The surface this binder covers is a mixed one: greasy and aromatic side chains share it with acidic and basic ones, so it offers both packing and charge pairing. It belongs to a single-stranded DNA-binding protein from Tumebacillus, and the sequence shown may be only one domain of it. The binder is an antibody Fv, numbered sequentially along each chain rather than by an antibody scheme.

Target: MNQTKVQVEGVLLSDPFPYNSFEEGQEIYLAKFCPNEPLKVLEGSHVQELFLHLGLKLPTGLTEGQRVSVVGALTERRMVTRSGKVSRSGVFQIIVEDLQPAKTE

Starting binder, heavy chain then light chain: VH: QVQLQESGPGLVKPSETLSLTCSVSGGSDSSLRLTWIRQPPGKGLEWVGYILGSEIIIYNPSLKSRITISVAPSKNHFSLELTSMTAADTAVYYCARKWSEKGQKYFYWGQGTLVTVSS VL: DIVMTQSPVSLPVTPGEPASISCNSSQSDDDGIFLLMLDWYLQKPGQSPKLMIYLTSNRAFGVPDRFSGSGSGTDFTLKISRVEAEDVGVYYCMQSNFSPNTFGPGTRVDIK

Folding the sequences together gives this model.
């Protein structure tokens, strides 16, 4: 899957939380994120919510409701169903390269 | 101490608009989540929508064409309007507030208000 | 929409014994879908719901340590190590991975 670099502002919809990643074989940190504008993820497809992949260490100073500016790689995390098939309902994420506080509007 | 109190009519006629308010203690809520949830009598819970901070509003898509959620920070009121009411909208309506304090998560619900849709 | 199911529908318990409630996720034409964000609520008789567990396994403020949550992917469990009379009510799971957030249908816990 090709990765698309993005720079977006938005609001965290959760605190950072740990997740035991099957794909990476280790604990990662995620947060739910709502971009200011729906984010194009595929041709003709936009999402209003997606996850931020925050890396392997718990970031400090991030909380639900905080405005942030995010630079990173937009990817799709395909979810696997109970039967072992790749679900049609994938989860889009930004693998964060840089994250900064943004001003409250 | 956080306090939430729902208020509005207990009875609404079919096709009319429901207007509910939730009185919320506290000032500006830019970092807080205020949520509406409903529960038809004898049934389970249905998420209606929320406002996070002062400007992020997310609605249940099944209600999106009929629903408006707003906040009036100067009055500490969180509002729900639902148009074109039917019997299927009869439910107890709850408002709820989610916040964090000293590393702890809180999600406090009001006591709810029953809204009956009847001719 | 993500459909949440719970089992059992009704769970009669004897005080002092353990209890276990299951919650599972599915999408309309899939047999299950992985969830990252799963909460548990208790609605005691005549009361509004109260958050018990968030993010699968974290106890909310004031929740006794006899309550624990576990699971991953499509299957989640709430356990009560020693049931007390005050634990009766309806337990709901809720997923917040996807909009709209959806609740399970509830599990009613009663004293035998």
């Amino acid at each position: 899957m090709n990765q698309t670099k993005v720079q977006v502002e938005g609001v965290l919809l959760s605190d950072p939380f740990p997740y035991n990643s099957f794909e990476e074989g280790q604990e990662i940190y995620l947060a739910k994120f709502c971009p200011n504008e729906p984010l194009k993820v595929l041709e003709g497809s936009h999402v209003q919510e997606l996850f931020l992949h925050l890396g392997l260490k718990l970031p400090t100073g991030l909380t639900e409701g905080q405005r942030v500016s995010v630079v990173g790689a937009l990817t799709e995390r395909r979810m696997v169903t109970r039967s072992g098939k790749v679900s049609r309902s994938g989860v889009f994420q930004i693998i964060v390269e840089d994250l900064q506080p943004a001003k409250t509007e | 101490q956080v306090q939430l109190q729902e208020s509005g009519p207990g009875l609404v006629k079919p096709s009319e608009t429901l207007s509910l308010t939730c009185s919320v203690s506290g000032g500006s809520d830019s970092s807080l989540r205020l949520t509406w949830i409903r529960q038809p009598p004898g049934k389970g819970l249905e998420w209606v929508g929320y406002i996070l901070g002062s400007e992020i509003i997310i609605y249940n898509p099944s209600l999106k064409s009929r629903i408006t959620i707003s906040v009036a920070p100067s009055k500490n009121h969180f509002s729900l309007e639902l148009t074109s009411m039917t019997a299927a909208d009869t439910a107890v309506y709850y408002c709820a507030r989610k916040w964090s304090e000293k590393g702890q998560k809180y999600f406090y619900w009001g006591q709810g208000t029953l809204v009956t849709v009847s001719s | 929409d993500i459909v949440m199911t719970q089992s059992p529908v009704s769970l009669p318990v004897t005080p002092g014994e353990p209890a276990s409630i299951s919650c599972n996720s599915s999408q309309s034409d899939d047999d299950g879908i992985f969830l990252l964000m799963l909460d548990w609520y208790l609605q005691k008789p005549g009361q509004s719901p109260k958050l018990m567990i968030y993010l699968t396994s974290n106890r909310a403020f004031g929740v006794p340590d006899r309550f624990s949550g576990s699971g991953s992917g499509t299957d989640f469990t709430l356990k009560i190590s020693r049931v007390e009379a005050e634990d009766v009510g309806v337990y709901y799971c809720m997923q917040s991975n996807f909009s709209p957030n959806t609740f399970g249908p509830g599990t009613r816990v009663d004293i035998k």

The structures here are modeled, and the effects on binding are estimates from those models that no experiment has tested.

At the start, heavy-chain Arg33 and Lys98 paired with target Glu64, heavy-chain Glu55 with target Arg67, and heavy-chain Lys105 with target Asp15. The light chain covered the greasy part: its Leu36 and Met37 lay against target Phe17 and Phe51, and its Phe98 against target Val91. Light-chain Asp31 bonded to target Thr81, Arg82 and Ser83. Each step below was compared with the baseline, meaning the best design up to that point.

Step 1 combined heavy-chain Leu52 to Arg with light-chain Asn97 to Arg. Leu52 had rested on target Glu64 and Gly65, while the backbone of Asn97 hydrogen-bonded to target Lys32. After both substitutions, the binder was predicted to hold on to the target far more loosely than the baseline did, so the baseline stayed. The modeled complex was too uncertain to read contacts from. One plausible factor is that Arg97 brought a positive charge close to Lys32, which is also positive.

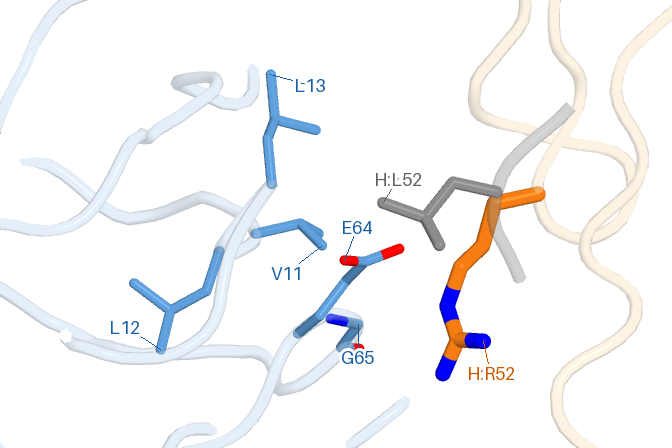
Heavy-chain Leu52 to Arg, old side chain gray and new one orange, with target residues Leu13, Glu64 and Gly65 among those in blue. Only one of the repeated predictions is pictured each time, with dashes for its possible hydrogen bonds; the description keeps to bonds found in a majority of the models.

Step 2 made four substitutions: heavy-chain Glu55 to Asp and Lys105 to Arg, and light-chain Asp31 to Tyr and Phe34 to Gly. Phe34 had sat against target Met79 and Val80; the other three made the polar contacts described above. The predicted consequence for complex formation was no real difference, and the baseline was kept. Asp55 still paired with target Arg67, but Arg105 found no lasting partner and Gly34 had only slight contact with target Tyr19. Tyr31 reached target Glu23, Arg77 and Gln93 as the whole pose shifted. New contacts may simply have offset lost ones.

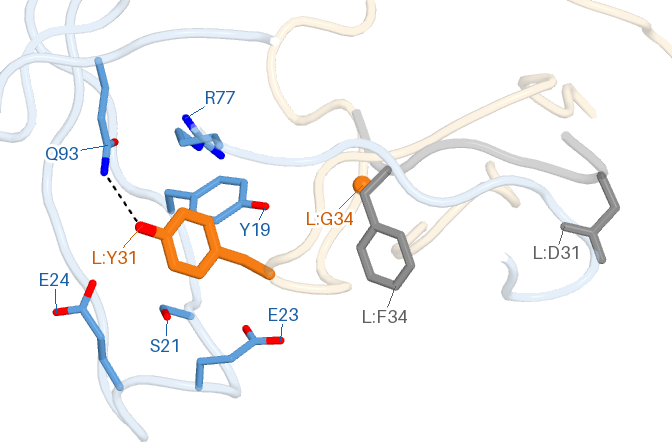
Light-chain Asp31 to Tyr and Phe34 to Gly, with target residues Tyr19, Glu23, Arg77 and Gln93 among those drawn.

Step 3 changed heavy-chain Ser31 to Pro and light-chain Asp31 to Ser, Asn97 to Phe and Phe98 to Val. Heavy-chain Ser31 had only grazed target Glu64 and Gly65; the three light-chain residues held their starting contacts. Scoring the set suggested poorer binding to the target, and the baseline stood. Light-chain Ser31 lost its target contacts, and Phe97 kept the backbone bond to target Lys32 while adding packing on target Phe51. Val98 lost its hold on target Val91, perhaps because it is smaller than phenylalanine. The pose also moved, so the blame can't be divided.

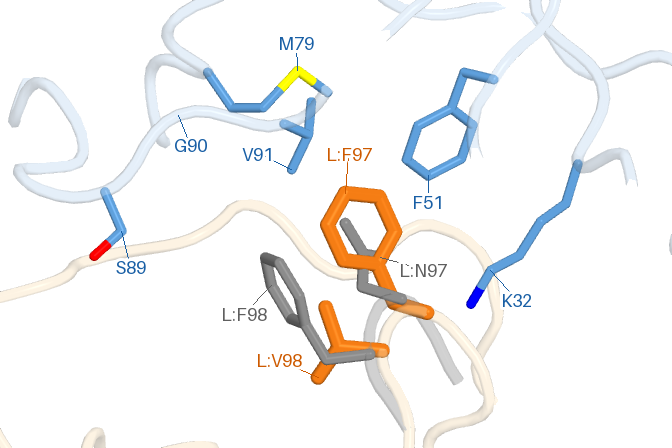
Light-chain Asn97 to Phe and Phe98 to Val, with target residues Lys32, Phe51 and Val91 among those drawn.

Step 4 paired heavy-chain Ile56 to Val with light-chain Met37 to Leu. Ile56 had touched target Val11 and Cys34, and Met37 had covered target Phe17, Lys32 and Phe51. With both in place, the predicted affinity of the binder for the target rose, and this design became the new baseline. Val56 kept Val11, and Leu37 kept Phe17 and Phe51. Heavy-chain Ser100 gained a hydrogen bond to target Asp15, while heavy-chain Lys105 lost its salt bridge there. The contacts don't clearly explain the gain, nor which substitution mattered more.

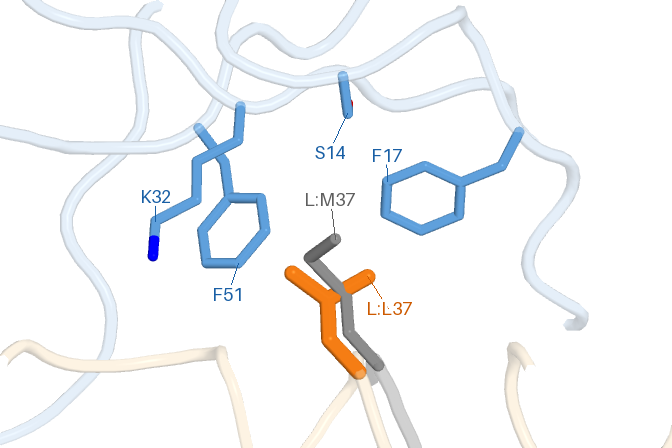
Light-chain Met37 to Leu, with target residues Phe17, Lys32 and Phe51 among those drawn.

Step 5 took heavy-chain Ser31 to Asn and Arg33 to Lys, with light-chain Asp30 to His and Ser99 to Ala. In this baseline, Ser31 bonded to the backbone of target Glu64, and Arg33 to the backbone of target Leu13 as well as to Glu64's charge. Asp30 lay on target Ser87, and Ser99 bonded to target Glu49. The complex with all four was predicted to be about as tight as the baseline's, which was retained. Asn31 kept its bond and added contact with target Gly65, His30 moved to target Arg88, and Ala99 reached Glu49 through its backbone. Lys33 gave up Leu13 but still paired with Glu64, as its positive charge would allow.

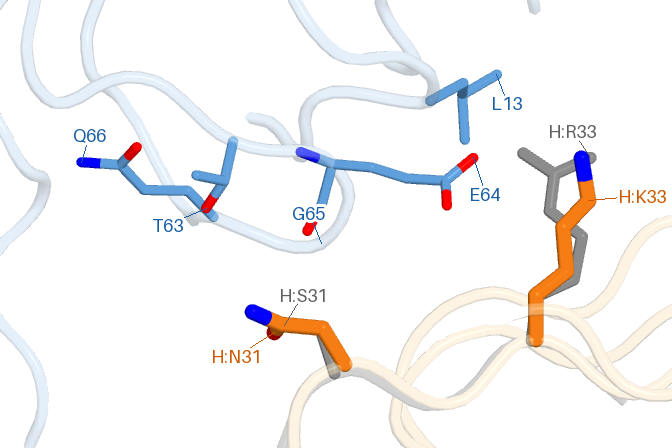
Heavy-chain Ser31 to Asn and Arg33 to Lys, with target residues Leu13, Glu64 and Gly65 among those drawn.

Step 6 changed heavy-chain Ser31 to Gly and Glu55 to Thr, and light-chain Ile33 to Leu and Ser99 to Val. Ser31, Glu55 and Ser99 bonded to target Glu64, Arg67 and Glu49 respectively; Ile33 made only a glancing contact with target Ser87. After these substitutions, the binder was predicted to grip the target more loosely than the baseline, which was kept. Gly31 and Val99 lost their hydrogen bonds, Leu33 touched nothing reliably, and the pose shifted. Thr55 still hydrogen-bonded to Arg67, but it is uncharged and could not keep the salt bridge, a likely part of the loss.

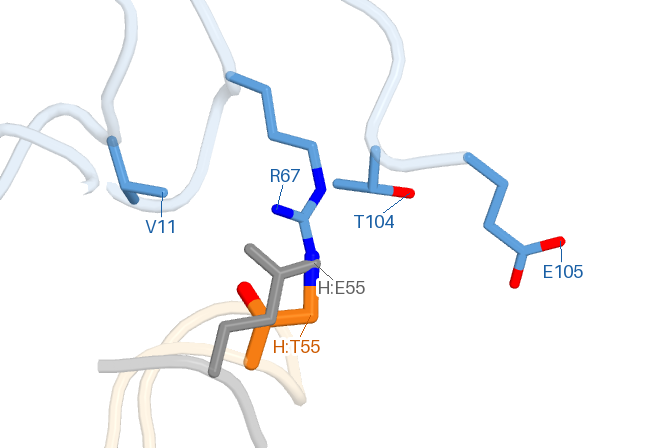
Heavy-chain Glu55 to Thr, with target residues Val11, Arg67 and Glu105 among those drawn.

Step 7 reworked one light-chain loop: Asp31 to Tyr, Gly32 to Leu, Phe34 to Asp and Leu36 to Pro. Asp31 had a backbone bond to target Arg82, and Gly32 brushed target Thr81 and Arg82. Phe34 lay on target Tyr19 and Met79, and Leu36 on Tyr19 and Phe51. The predicted consequence for complex formation was a gain, and all four carried forward into the new baseline. Tyr31 settled on target Arg88 with a backbone bond to Ser89, Leu32 covered target Met79 and Thr81, and Pro36 touched target Phe17 and Tyr19. Asp34 bonded to Tyr19 and paired with target Arg77, an opposite-charge match that may have helped, though no single substitution can be credited.

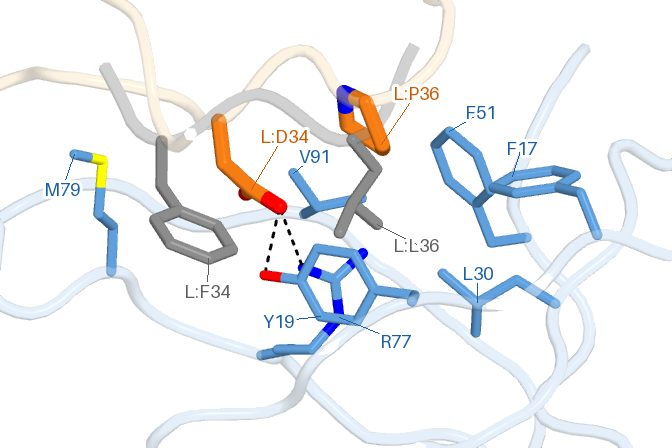
Light-chain Phe34 to Asp and Leu36 to Pro, with target residues Phe17, Tyr19, Phe51 and Arg77 among those drawn.

Step 8 changed two of those light-chain positions again, Leu32 to Gln and Asp34 to Gln. Scoring the pair suggested poorer binding, and the baseline stayed. Gln32 moved to target Val80 and Arg82, leaving Met79 and Thr81. Gln34 stayed on Tyr19 and bonded to the backbone of target Asn20, but being neutral it could not pair with Arg77, which probably cost something.

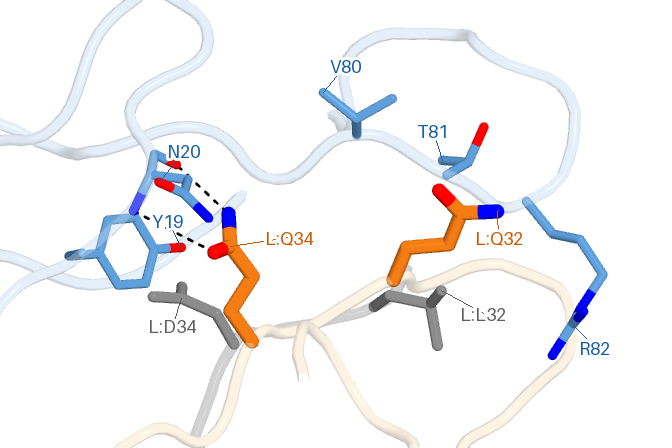
Light-chain Leu32 to Gln and Asp34 to Gln, with target residues Tyr19, Asn20, Val80 and Arg82 among those drawn.

Step 9 combined heavy-chain Tyr50 to Met and Leu52 to Arg with light-chain Leu55 to Phe and Phe98 to Tyr. Tyr50 had touched target Leu13 lightly, and Leu52 had covered Leu13, Glu64 and Gly65. Leu55 lay on target Phe17, and Phe98 on target Phe51 and Val91. With the four together, the predicted affinity fell steeply, and the baseline remained. Arg52 kept only Leu13, Met50 kept nothing lasting, Phe55 swung to target Ser14 and Asp15, and Tyr98 lost Val91. In the shifted pose, heavy-chain Glu55 came close to target Glu105, and repulsion between like charges may have contributed.

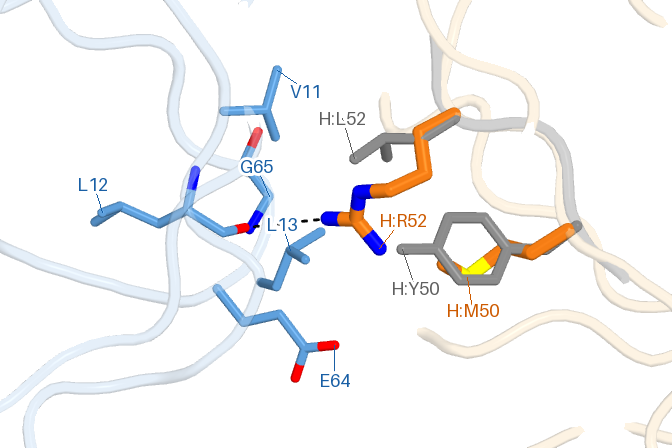
Heavy-chain Tyr50 to Met and Leu52 to Arg, with target residues Leu13, Glu64 and Gly65 among those drawn.

Step 10 tried light-chain Tyr31 to Gly with Asp34 to Glu. The resulting complex was likely looser than the baseline's, which was kept. Glu34 still bonded to Tyr19 and reached target Phe22, but its salt bridge with Arg77 was gone. Gly31, having no side chain, could no longer cover Arg88, a probable share of the loss.

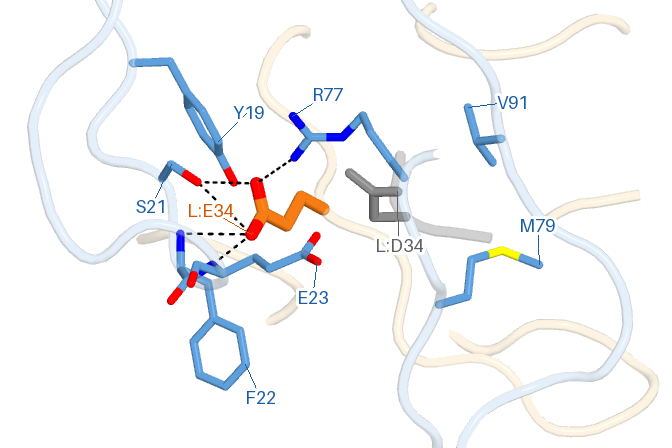
Light-chain Asp34 to Glu, with target residues Tyr19, Phe22 and Arg77 among those drawn.

Step 11 changed heavy-chain Lys98 to Asn and light-chain Asp30 to Gln, Tyr31 to Asp and Phe98 to Tyr. Lys98 paired with Glu64, while Asp30 bonded through its backbone to Ser87 and Arg88 and lay against Arg88. After the set, the binder was predicted to hold the target less tightly than the baseline did, so nothing carried over. Gln30 stayed with Arg88, Asp31 bonded to Ser89, and Tyr98 kept both its neighbors. Asn98 lost contact altogether, and its missing positive charge beside Glu64 is a reasonable suspect.

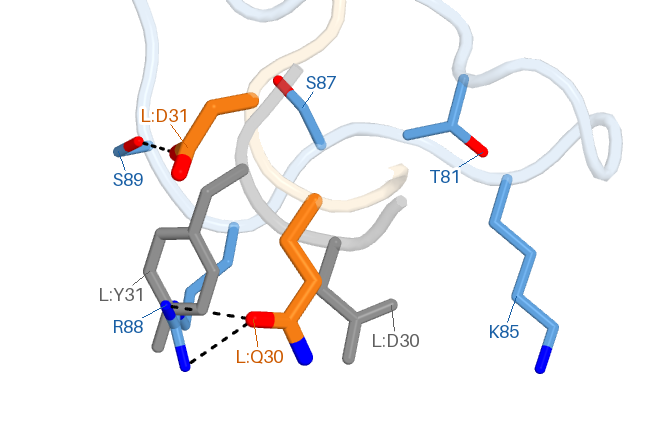
Light-chain Asp30 to Gln and Tyr31 to Asp, with target residues Ser87, Arg88 and Ser89 among those drawn.

Step 12 paired heavy-chain Leu52 to Met with Lys98 to Arg. The predicted consequence for complex formation was a loss, leaving the baseline in place. Arg98 kept the salt bridge with Glu64, and Met52 still covered Leu13 and Gly65, trading Glu64 for Val11. Contacts faded elsewhere, including heavy-chain Ser100 with Asp15 and light-chain Tyr31 with Arg88. Why these substitutions should cause that is not evident from the model.

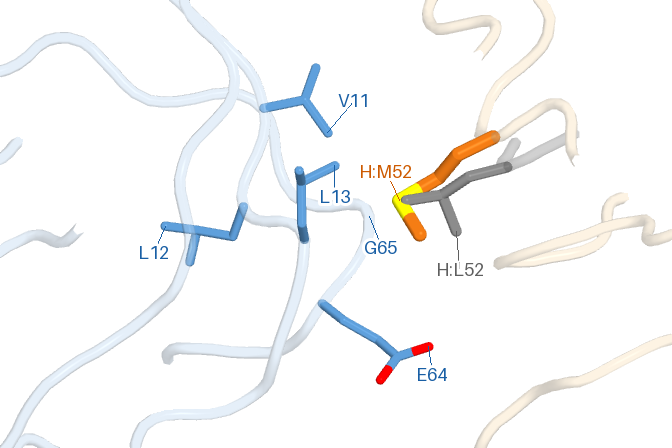
Heavy-chain Leu52 to Met, with target residues Val11, Leu13, Glu64 and Gly65 among those drawn.

Step 13 put two arginines in the light chain, Ile33 to Arg and Ser96 to Arg. Ile33 had slight contact with Met79, Ser89 and Val91, and Ser96 bonded through its backbone to Lys32. Scoring the pair suggested much poorer binding, and the baseline held. Arg33 lay on Val91, and Arg96 kept the backbone bond. Extra positive charge near Lys32 may have been unfavorable.

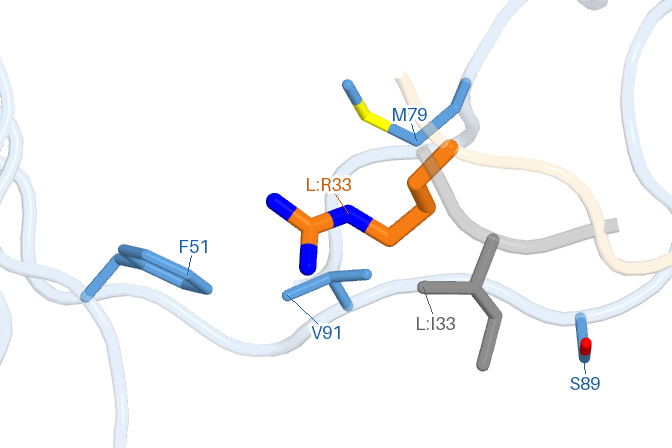
Light-chain Ile33 to Arg, with target residues Met79, Ser89 and Val91 among those drawn.

Step 14 changed heavy-chain Ser31 to Asn and light-chain Asp29 to Gly, Tyr31 to Asn and Asn97 to Trp. Asp29 had only slight contact with Thr81. With this set, the predicted affinity fell, and the baseline stayed. Trp97 spread over Phe17, Tyr19, Leu30 and Phe51 but lost the backbone bond to Lys32. Heavy-chain Asn31 lost its bond to Glu64, and light-chain Asn31 lost its hold on Arg88. The added aromatic packing apparently did not repay the lost polar contacts.

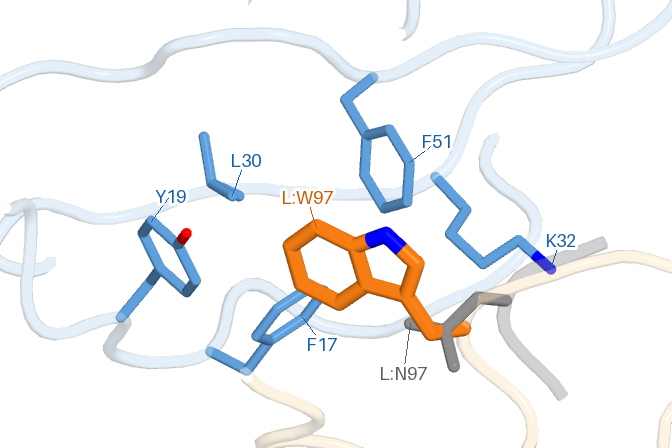
Light-chain Asn97 to Trp, with target residues Phe17, Tyr19, Lys32 and Phe51 among those drawn.

Step 15 joined light-chain Asp30 to Gly with Leu37 to Phe, which had Leu37 starting from contact with Phe17 and Lys32. The complex was likely looser than the baseline's, which was retained. Phe37 kept Phe17 but not Lys32, and Gly30 made only faint contact with Thr81 and Arg82. Losing the negative charge near Arg88 may have mattered.

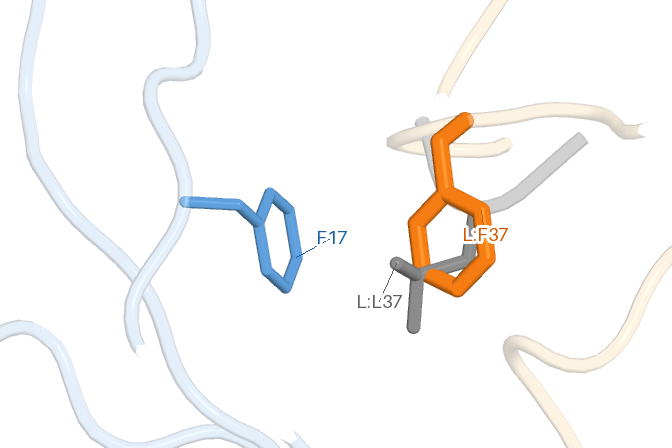
Light-chain Leu37 to Phe, with target residue Phe17.

Step 16 combined heavy-chain Lys98 to Arg with light-chain Asp30 to Ser. The binder was again predicted to hold on less tightly than the baseline, which was kept. Arg98 preserved the salt bridge with Glu64, whereas Ser30 lost its contacts with Ser87 and Arg88. Serine's lack of charge is one possible reason.

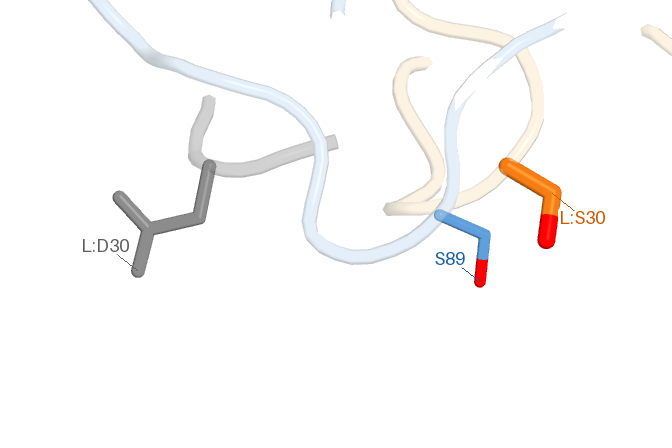
Light-chain Asp30 to Ser, with target residue Ser89.

Step 17 set the same light-chain Asp30 to Ser beside heavy-chain Ser31 to Ile. The predicted consequence for complex formation was a loss, and the baseline stood. Ser30 only skimmed Thr81. Ile31 touched nothing reliably; its side chain cannot hydrogen-bond, so the link to Glu64's backbone was lost.

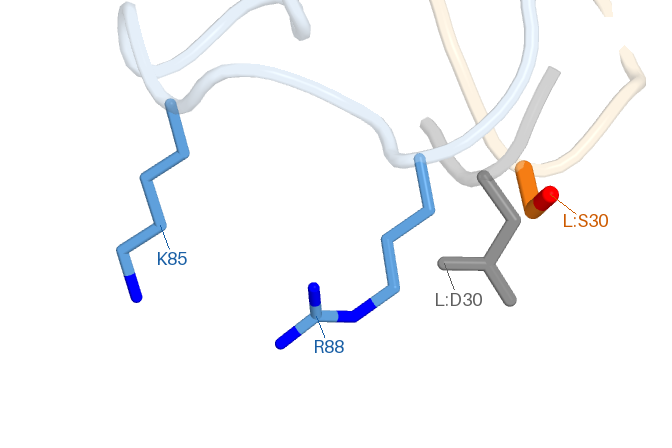
Light-chain Asp30 to Ser, with target residues Lys85 and Arg88.

Step 18 changed heavy-chain Leu52 to Tyr and light-chain Asp29 to Arg, Asp30 to Pro and Tyr31 to Ser. Scoring the four suggested far poorer binding, and the baseline was not replaced. Tyr52 kept all of Leu52's neighbors and added a hydrogen bond to Glu64. In the light chain, though, Arg29 found no partner, and Pro30 and Ser31 made only weak contact. The small Ser31 could not cover Arg88 as tyrosine had, which probably contributed as the pose shifted.

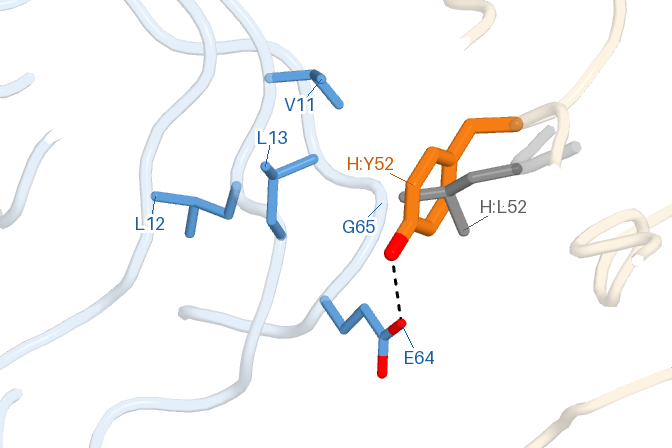
Heavy-chain Leu52 to Tyr, with target residues Leu13, Glu64 and Gly65 among those drawn.

The best design overall was therefore the one from step 7, predicted to bind far better than the start. It carries heavy-chain Val56 and light-chain Tyr31, Leu32, Asp34, Pro36 and Leu37.

Final binder, heavy chain then light chain: VH: QVQLQESGPGLVKPSETLSLTCSVSGGSDSSLRLTWIRQPPGKGLEWVGYILGSEVIIYNPSLKSRITISVAPSKNHFSLELTSMTAADTAVYYCARKWSEKGQKYFYWGQGTLVTVSS VL: DIVMTQSPVSLPVTPGEPASISCNSSQSDDYLIDLPLLDWYLQKPGQSPKLMIYLTSNRAFGVPDRFSGSGSGTDFTLKISRVEAEDVGVYYCMQSNFSPNTFGPGTRVDIK

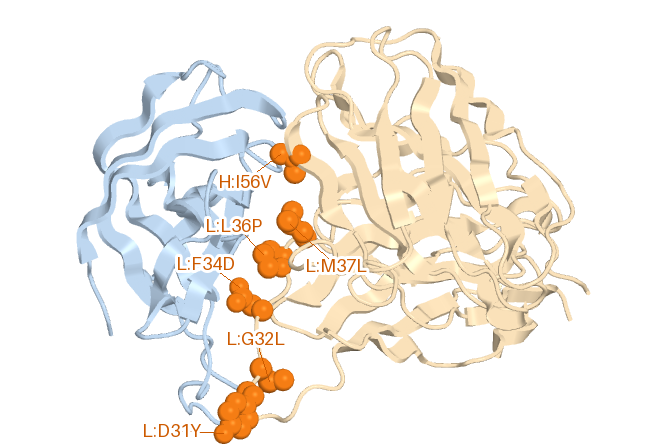
The whole final complex, target pale blue and binder pale orange, with the side chains that differ from the start as orange spheres.

What the predictions favor on this target is charge matching around a greasy center. On the heavy chain, that means a positive residue at 33 and at 98 facing target Glu64, and an acid at 55 facing target Arg67. Lysine at 33 and aspartate at 55 each sat in a set that scored about even. Arginine at 98 kept its salt bridge, yet both sets containing it scored lower, so lysine is the safer choice. Leucine suits position 52: arginine there appeared in two sets that fell far, and methionine and tyrosine fared no better in company. Valine at 56 arrived with a gain, but never alone.

On the light chain, the predictions favor Asp30 and Tyr31 near target Arg88, and Asp34 paired with target Arg77. In the final loop, every replacement tried at these three positions came in a set that lost ground, including glutamate at 34. Leu32, Pro36 and Leu37 supply modest greasy contact, and Phe98 covers target Phe51 and Val91. Ser96 and Asn97 meet target Lys32 through their backbones, and the larger side chains tried there all came with losses.

The things to avoid, then, are added positive charge near target Lys32, neutral residues where a salt bridge is available, and bulk added for packing at the expense of polar contacts. Most of these substitutions were tried in groups, so each lesson is a lean rather than a proof.